# Designing a minibinder for the RNF149 PA domain

An exposed strand edge poses a double chemical problem: its polar backbone needs hydrogen-bond partners, while the greasy side chains around it need cover. The PA domain of the Xenopus laevis E3 ubiquitin-protein ligase RNF149 presents such a site to a 79-residue minibinder. All structures and binding changes here are a computational model's predictions rather than observations.

Target sequence: YIVPGTSAAAAAGPDSEWTQPWIALVARGGCTFKEKVFNAANRGASAVVIYNEAKSGNATVSMSHLGTGNTVVIMVSYPKGMEIMEPL

Starting binder: SKKERKRLARKRYLKNKRNLYRLKKRVEKTGSLNVFIGKSIDEDGKPPMGVRIKDPEEAIKITDLIMDALEENYKKAVN

Structure prediction before any mutation:
């Protein structure tokens, strides 16, 4: 996969293995949780962090087993999601 | 039951903790972490827009923040 604005070391096609680990930080909404996890895991994500909507305050949604082998899947509150985004 | 739910939550937590530790070790070895940020991942196979964190300390901080979130979710699930 190729990410715009990244170095050539991060450039990988759909059929190649990532040389660098990656994670998905995905907003709740749009598609289902299962679809979000499936799509990220299929592209080699090490973890999928789904953050809740801003209007939800500190609420989280319990995630059951979105069973994808070695890919970590967690749901976090919106403020926690913003904490994770802050170093970016 | 409640006992069964707590046992299952602990099993998932330990598996996820192990996998996040492995991710942290990969980040320590490579010195960077790619982060996709978005609402959904496109089905047409195009890579999502992401950010490459090239500072090893910031990349490790992100893995630690995720590990903290895992622990918080586990504590809520068992209490």
């Amino acid at each position: 996969y190729i990410v715009p604005g990244t170095s050539a070391a991060a450039a990988a096609g759909p059929d190649s293995e990532w040389t660098q680990p990656w994670i998905a930080l995905v907003a709740r909404g749009g598609c289902t949780f299962k679809e979000k996890v499936f799509n990220a895991a299929n592209r080699g994500a090490s973890a999928v962090v789904i953050y809740n909507e801003a209007k939800s305050g500190n609420a989280t949604v319990s995630m059951s087993h979105l069973g994808t082998g070695n890919t970590v899947v967690i749901m976090v509150s919106y403020p926690k999601g913003m904490e994770i985004m802050e170093p970016l | 039951s409640k006992k069964e739910r707590k046992r299952l939550a602990r099993k998932r937590y330990l598996k996820n903790k192990r996998n996040l530790y492995r991710l942290k070790k990969r980040v320590e070895k490579t010195g960077s972490l790619n982060v996709f940020i978005g609402k959904s991942i496109d089905e047409d196979g195009k890579p999502p827009m992401g950010v490459r964190i090239k500072d090893p300390e910031e990349a490790i901080k992100i893995t630690d923040l995720i590990m903290d979130a895992l622990e918080e979710n586990y504590k809520k699930a068992v209490n």

At the start, the binder's first strand pairs with the target backbone from P21 to A27. Its first helix lies along target P21 and V72, and its second against target K80, I84 and P87. Each mutant edits the binder, starting from the best design so far, and is compared with that design.

1. What does P47→M do to a loop proline that only grazes target Y1? Predicted binding is essentially unchanged, and the edit is not kept. Methionine reaches target Y1, V3 and W22, but the added contact brings no clear benefit.

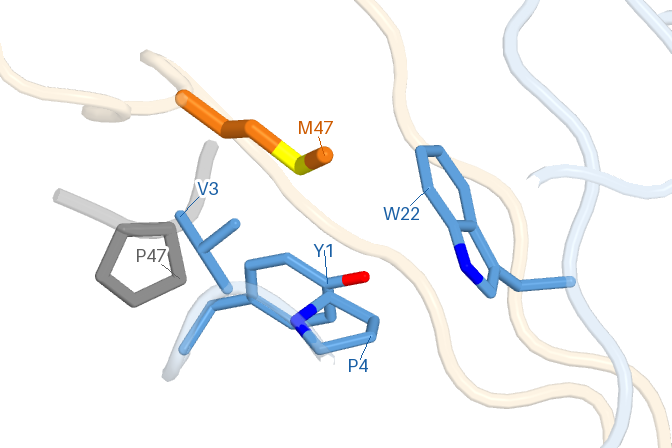
P47→M beside target Y1, V3 and W22, with the old side chain gray, the new one orange and the target blue. Each close-up shows one of several predicted models, with close polar atoms joined by dashes; the text follows the consensus of the predictions, so the two can differ.

2. How does R26→K fare in the first helix, where arginine touches target P21 and hydrogen-bonds to S46? It ranks about level, so arginine stays. Lysine keeps the P21 contact without the S46 bond, suggesting that this bond is dispensable.

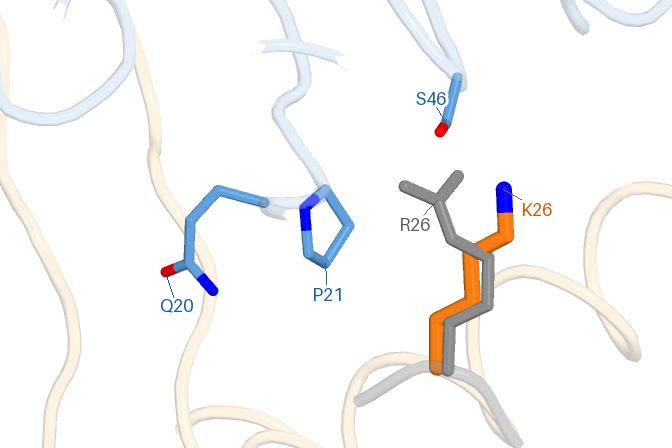
R26→K near target Q20, P21 and S46.

3. What follows from F36→T/D42→Y, when the strand phenylalanine rests on target W22 and the loop aspartate has no steady partner? Predicted binding is slightly improved, and both edits carry forward. Threonine preserves the strand pairing and W22 contact and hydrogen-bonds to target Y1, while tyrosine lies against target N39 and R43. Either could be responsible.

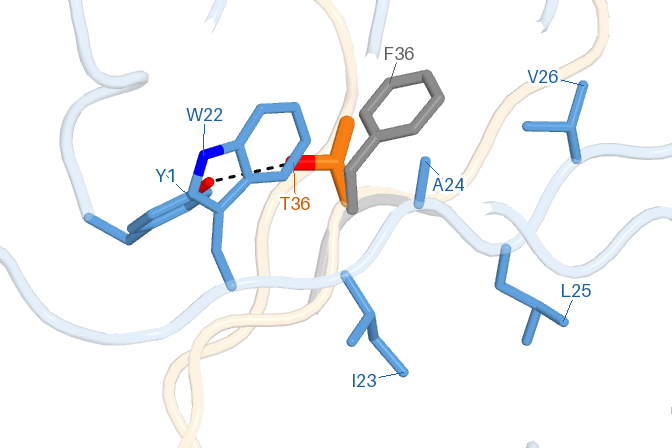
F36→T with target Y1 and W22 through V26.

4. Does P48→Y matter, at a loop proline touching target V3? The mutant is a better predicted binder and becomes the best design so far. Tyrosine touches the same V3, so its contacts do not explain the gain, though binder N16 now bonds to the backbone of target V73.

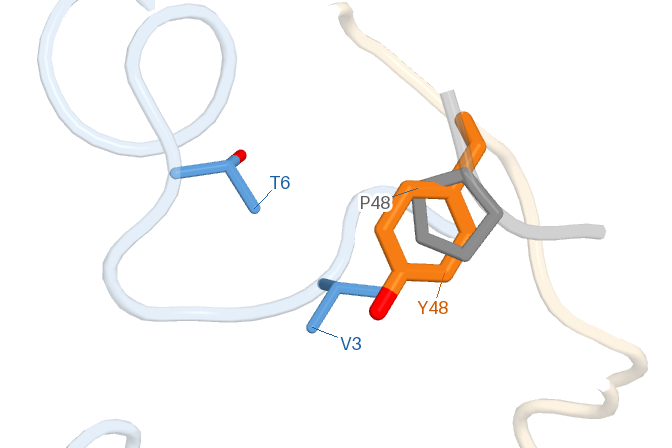
P48→Y near target V3 and T6.

5. What about L33→W/K76→T, where the strand leucine sits against target P21 and I23 and the helix lysine brushes target N58 and T60? Predicted binding is greatly reduced, and both edits are dropped. Tryptophan keeps leucine's partners and bonds to the P21 backbone, threonine has no steady contact, and the binder shifts position. The bulky ring may fit poorly, but its effect is not isolated.

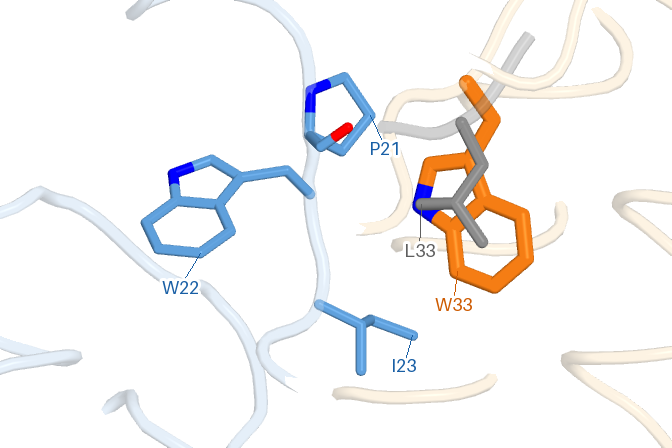
L33→W with target P21, W22 and I23.

6. How does N16→D/E58→R compare, given that asparagine bonds to the backbone of target V73 and glutamate skims target P87? The ranking hardly moves, and neither edit is kept. Aspartate touches target V72 but loses the bond, perhaps because it cannot donate a hydrogen bond. Arginine settles against P87.

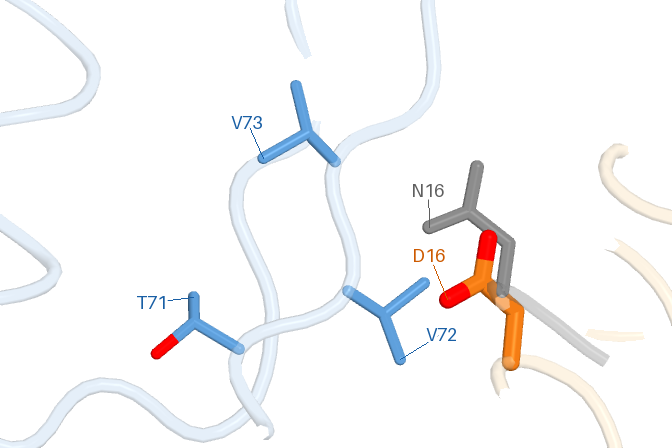
N16→D beside target T71, V72 and V73.

7. What happens with K15→I/R26→H, where lysine touches target G69 and arginine engages target P21 and S46? The pair is disfavored by the calculation and set aside. Isoleucine meets target T68, histidine keeps only P21, and binder T36 loses a bond to target Y1. Mutant 2 tolerates losing the S46 bond, so that loss alone is an unlikely explanation.

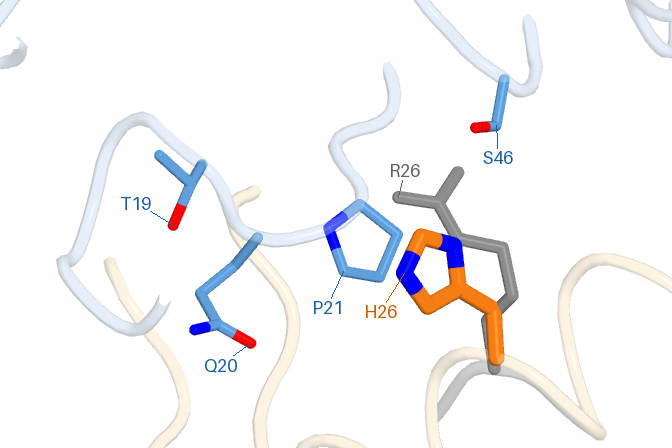
R26→H near target Q20, P21 and S46.

8. Does L65→I make a difference where the second helix meets target E83 and I84? Predicted binding is improved, and the edit is kept. Isoleucine holds both contacts and adds target K80. Branching closer to the backbone may better fit the surface formed by I84 and the hydrocarbon stems of its charged neighbors.

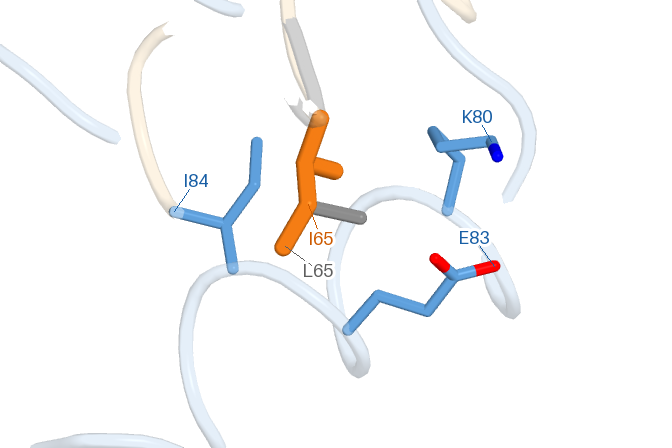
L65→I with target K80, E83 and I84.

9. What comes of N19→L/E58→R, when asparagine bonds to the target G69 backbone and touches N70 and T71, and glutamate rests on target P87? The mutant ranks about the same and is not adopted. Leucine contacts target N70 and V72 without the bond, while arginine bonds to the P87 backbone. Gains and losses may offset each other.

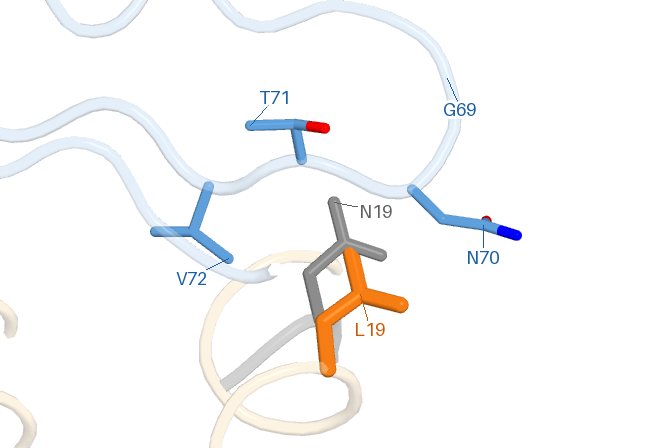
N19→L beside target G69 through V72.

10. And E58→R alone, replacing that glutamate against target P87? Predicted binding shows no real change, so glutamate remains. Arginine also leans on the proline, suggesting that either side chain's hydrocarbon portion serves, whatever its charge.

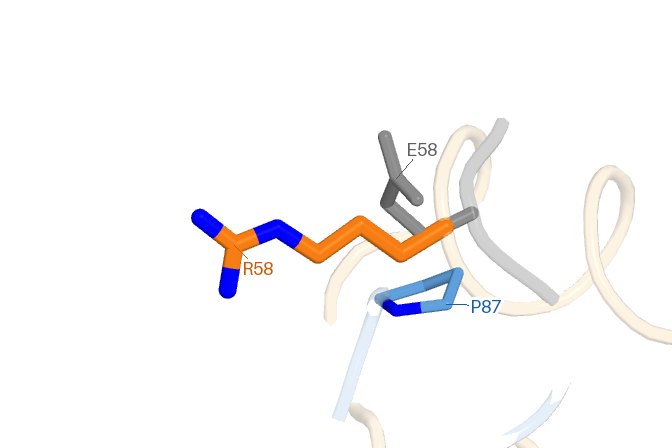
E58→R beside target P87.

11. What does T36→E do, where threonine bonds to target Y1 and touches W22? It makes a poorer predicted binder and is discarded. Glutamate keeps the strand pairing, bonds to the backbone of target G5 and T6, and forms a salt bridge with target R43. These may not repay the lost Y1 bonds and the cost of partly burying a charge.

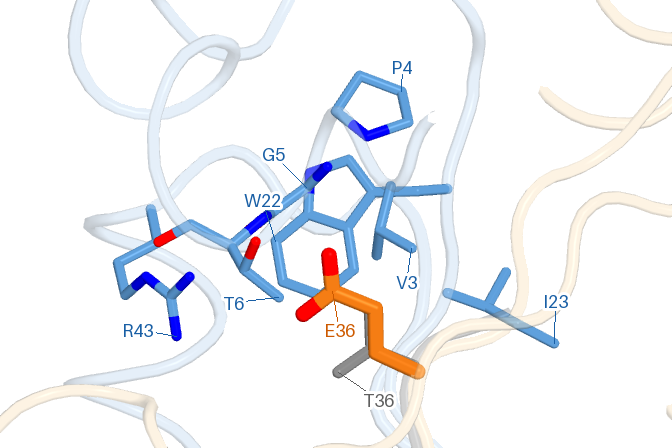
T36→E among target G5, T6, W22 and R43.

12. How does I65→V fare, shortening the side chain that touches target K80, E83 and I84? The calculation has no clear preference, and isoleucine stays. Valine gives up E83 but holds K80 and I84. It branches like isoleucine, which supports shape as the reason for mutant 8's gain.

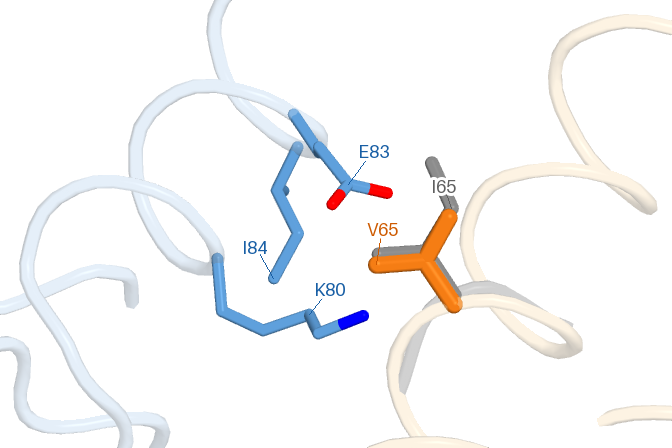
I65→V with target K80, E83 and I84.

13. What if T36→F restores the original residue, replacing the threonine beside target Y1 and W22? The mutant ranks slightly lower, so threonine is retained. The ring touches target A12, G13, P14, W18 and W22, but the Y1 bonds are gone. A small hydrogen-bonding group seems to suit this spot a little better than broad aromatic contact.

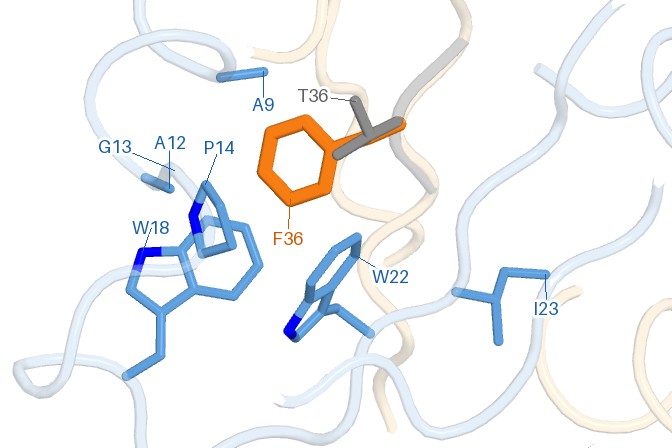
T36→F among target A12, P14, W18 and W22.

14. What is the effect of Y42→Q/I62→L, where tyrosine spans target V3, W22, N39, A40 and R43, and isoleucine lightly touches target I23, I84, P87 and L88? Predicted binding is reduced, and neither edit survives. Leucine settles on I23 and I84, while glutamine merely brushes target G30. Losing the ring's coverage is the likely cause, though the edits are not tested separately.

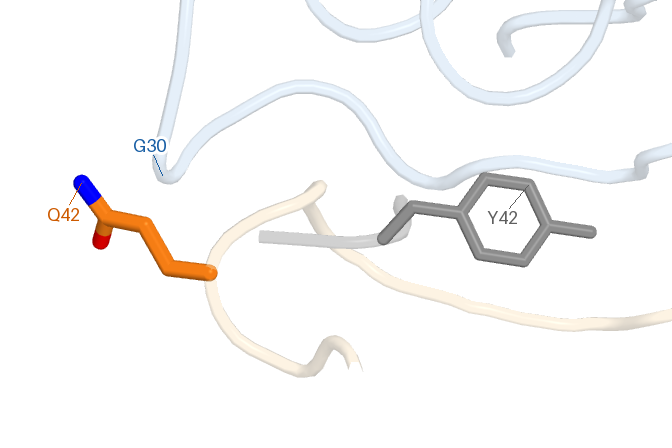
Y42→Q near target G30.

15. Where does N16→E/N34→D rank, given that binder N16 bonds to target V73 and binder N34 lies against target Y1 and W22? It comes out about level and is not kept. Glutamate retains a V73 backbone bond, and aspartate touches target Q20 and W22. Pairing with target P21 and I23 persists, presumably because it uses backbone atoms.

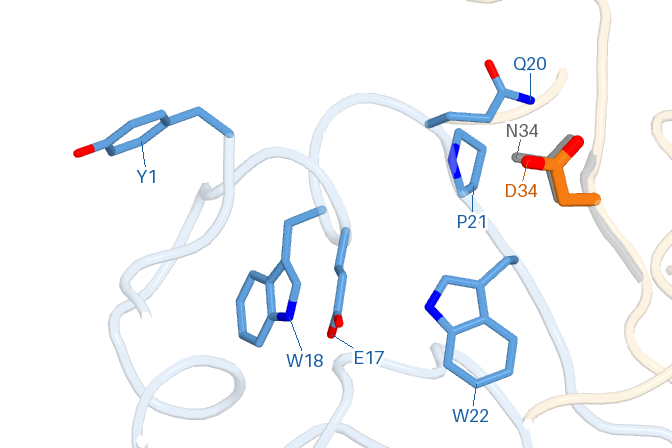
N34→D with target Y1, Q20, P21 and W22.

16. What does E43→L bring to a loop position with no lasting target contact? The calculation slightly disfavors it, and glutamate stays. Leucine touches target A40, and its backbone bonds to target R43. However, binder N34 and T36 lose hold of target Y1, which may outweigh the new contacts.

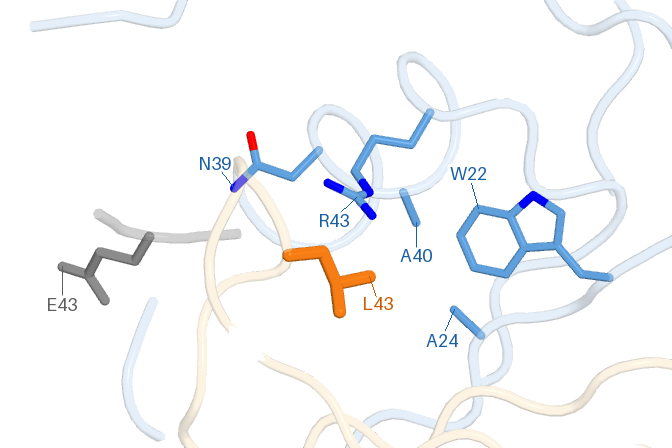
E43→L near target N39, A40 and R43.

17. How does S32→F compare, at a loop serine that hydrogen-bonds to target Q20? It is a slightly poorer predicted binder and is left behind. Phenylalanine only skims target T19, Q20 and P21, apparently giving up a polar bond for little nonpolar contact.

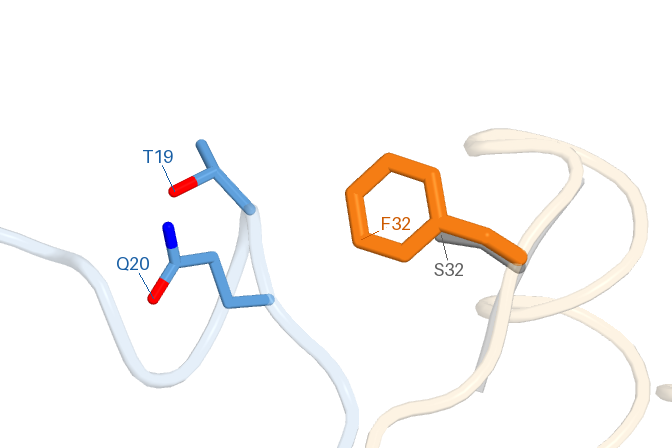
S32→F beside target T19 and Q20.

18. What happens when I65→H replaces the isoleucine against target K80, E83 and I84? The mutant ranks lower, and isoleucine is kept. Histidine loses K80 and scarcely reaches E83 and I84. Its flat, polar ring probably fits this surface less well than a compact, branched hydrocarbon.

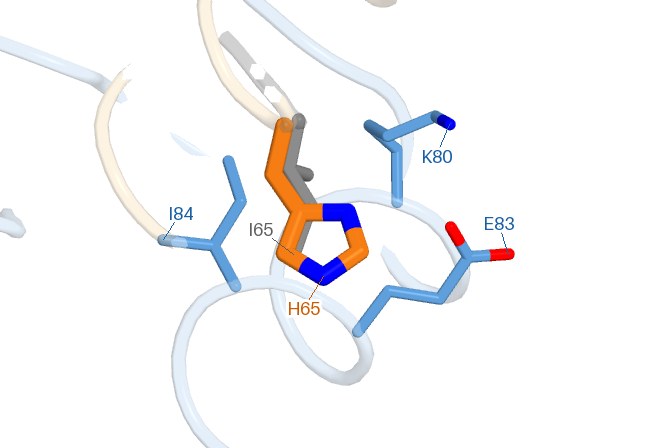
I65→H with target K80, E83 and I84.

The best design overall is mutant 8, which carries F36→T/D42→Y/P48→Y/L65→I. It is a far better predicted binder than the start, and its interface is modelled with confidence.

Final binder: SKKERKRLARKRYLKNKRNLYRLKKRVEKTGSLNVTIGKSIYEDGKPYMGVRIKDPEEAIKITDIIMDALEENYKKAVN

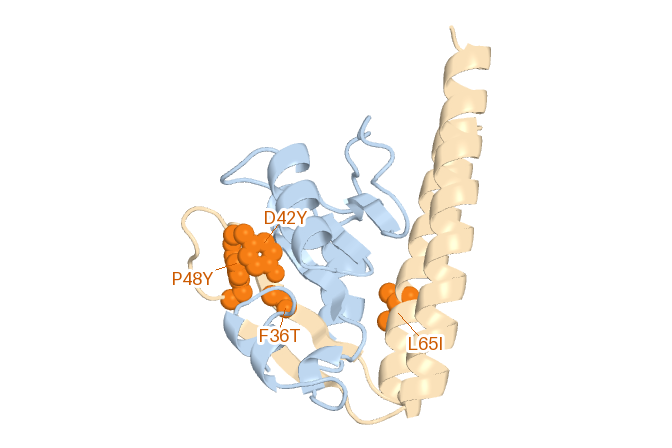
The final complex, with the target pale blue, the binder pale orange and the side chains that differ from the start as orange spheres.

The predictions favor a binder whose strand pairs with the target's edge through the backbone of positions 34, 36 and 38, while binder L33, V35 and I37 cover target I23, L25 and L88. They prefer small, neutral threonine at binder position 36, and a nonpolar side chain branched near the backbone, isoleucine or valine, at 65. Tyrosine is favored over proline at 48, for unclear reasons. Tyrosine also appears useful at 42, over target W22, N39 and R43, although that evidence comes from paired edits. Binder positions 16, 19, 47 and 58 tolerate the edits tried.

The predictions argue against glutamate at binder position 36 and histidine at 65, and mildly against phenylalanine at 32 or 36 and leucine at 43. They also disfavor K15→I/R26→H, Y42→Q/I62→L and especially L33→W/K76→T. On this target, a side chain's fit appears to matter more to predicted binding than how many residues it touches.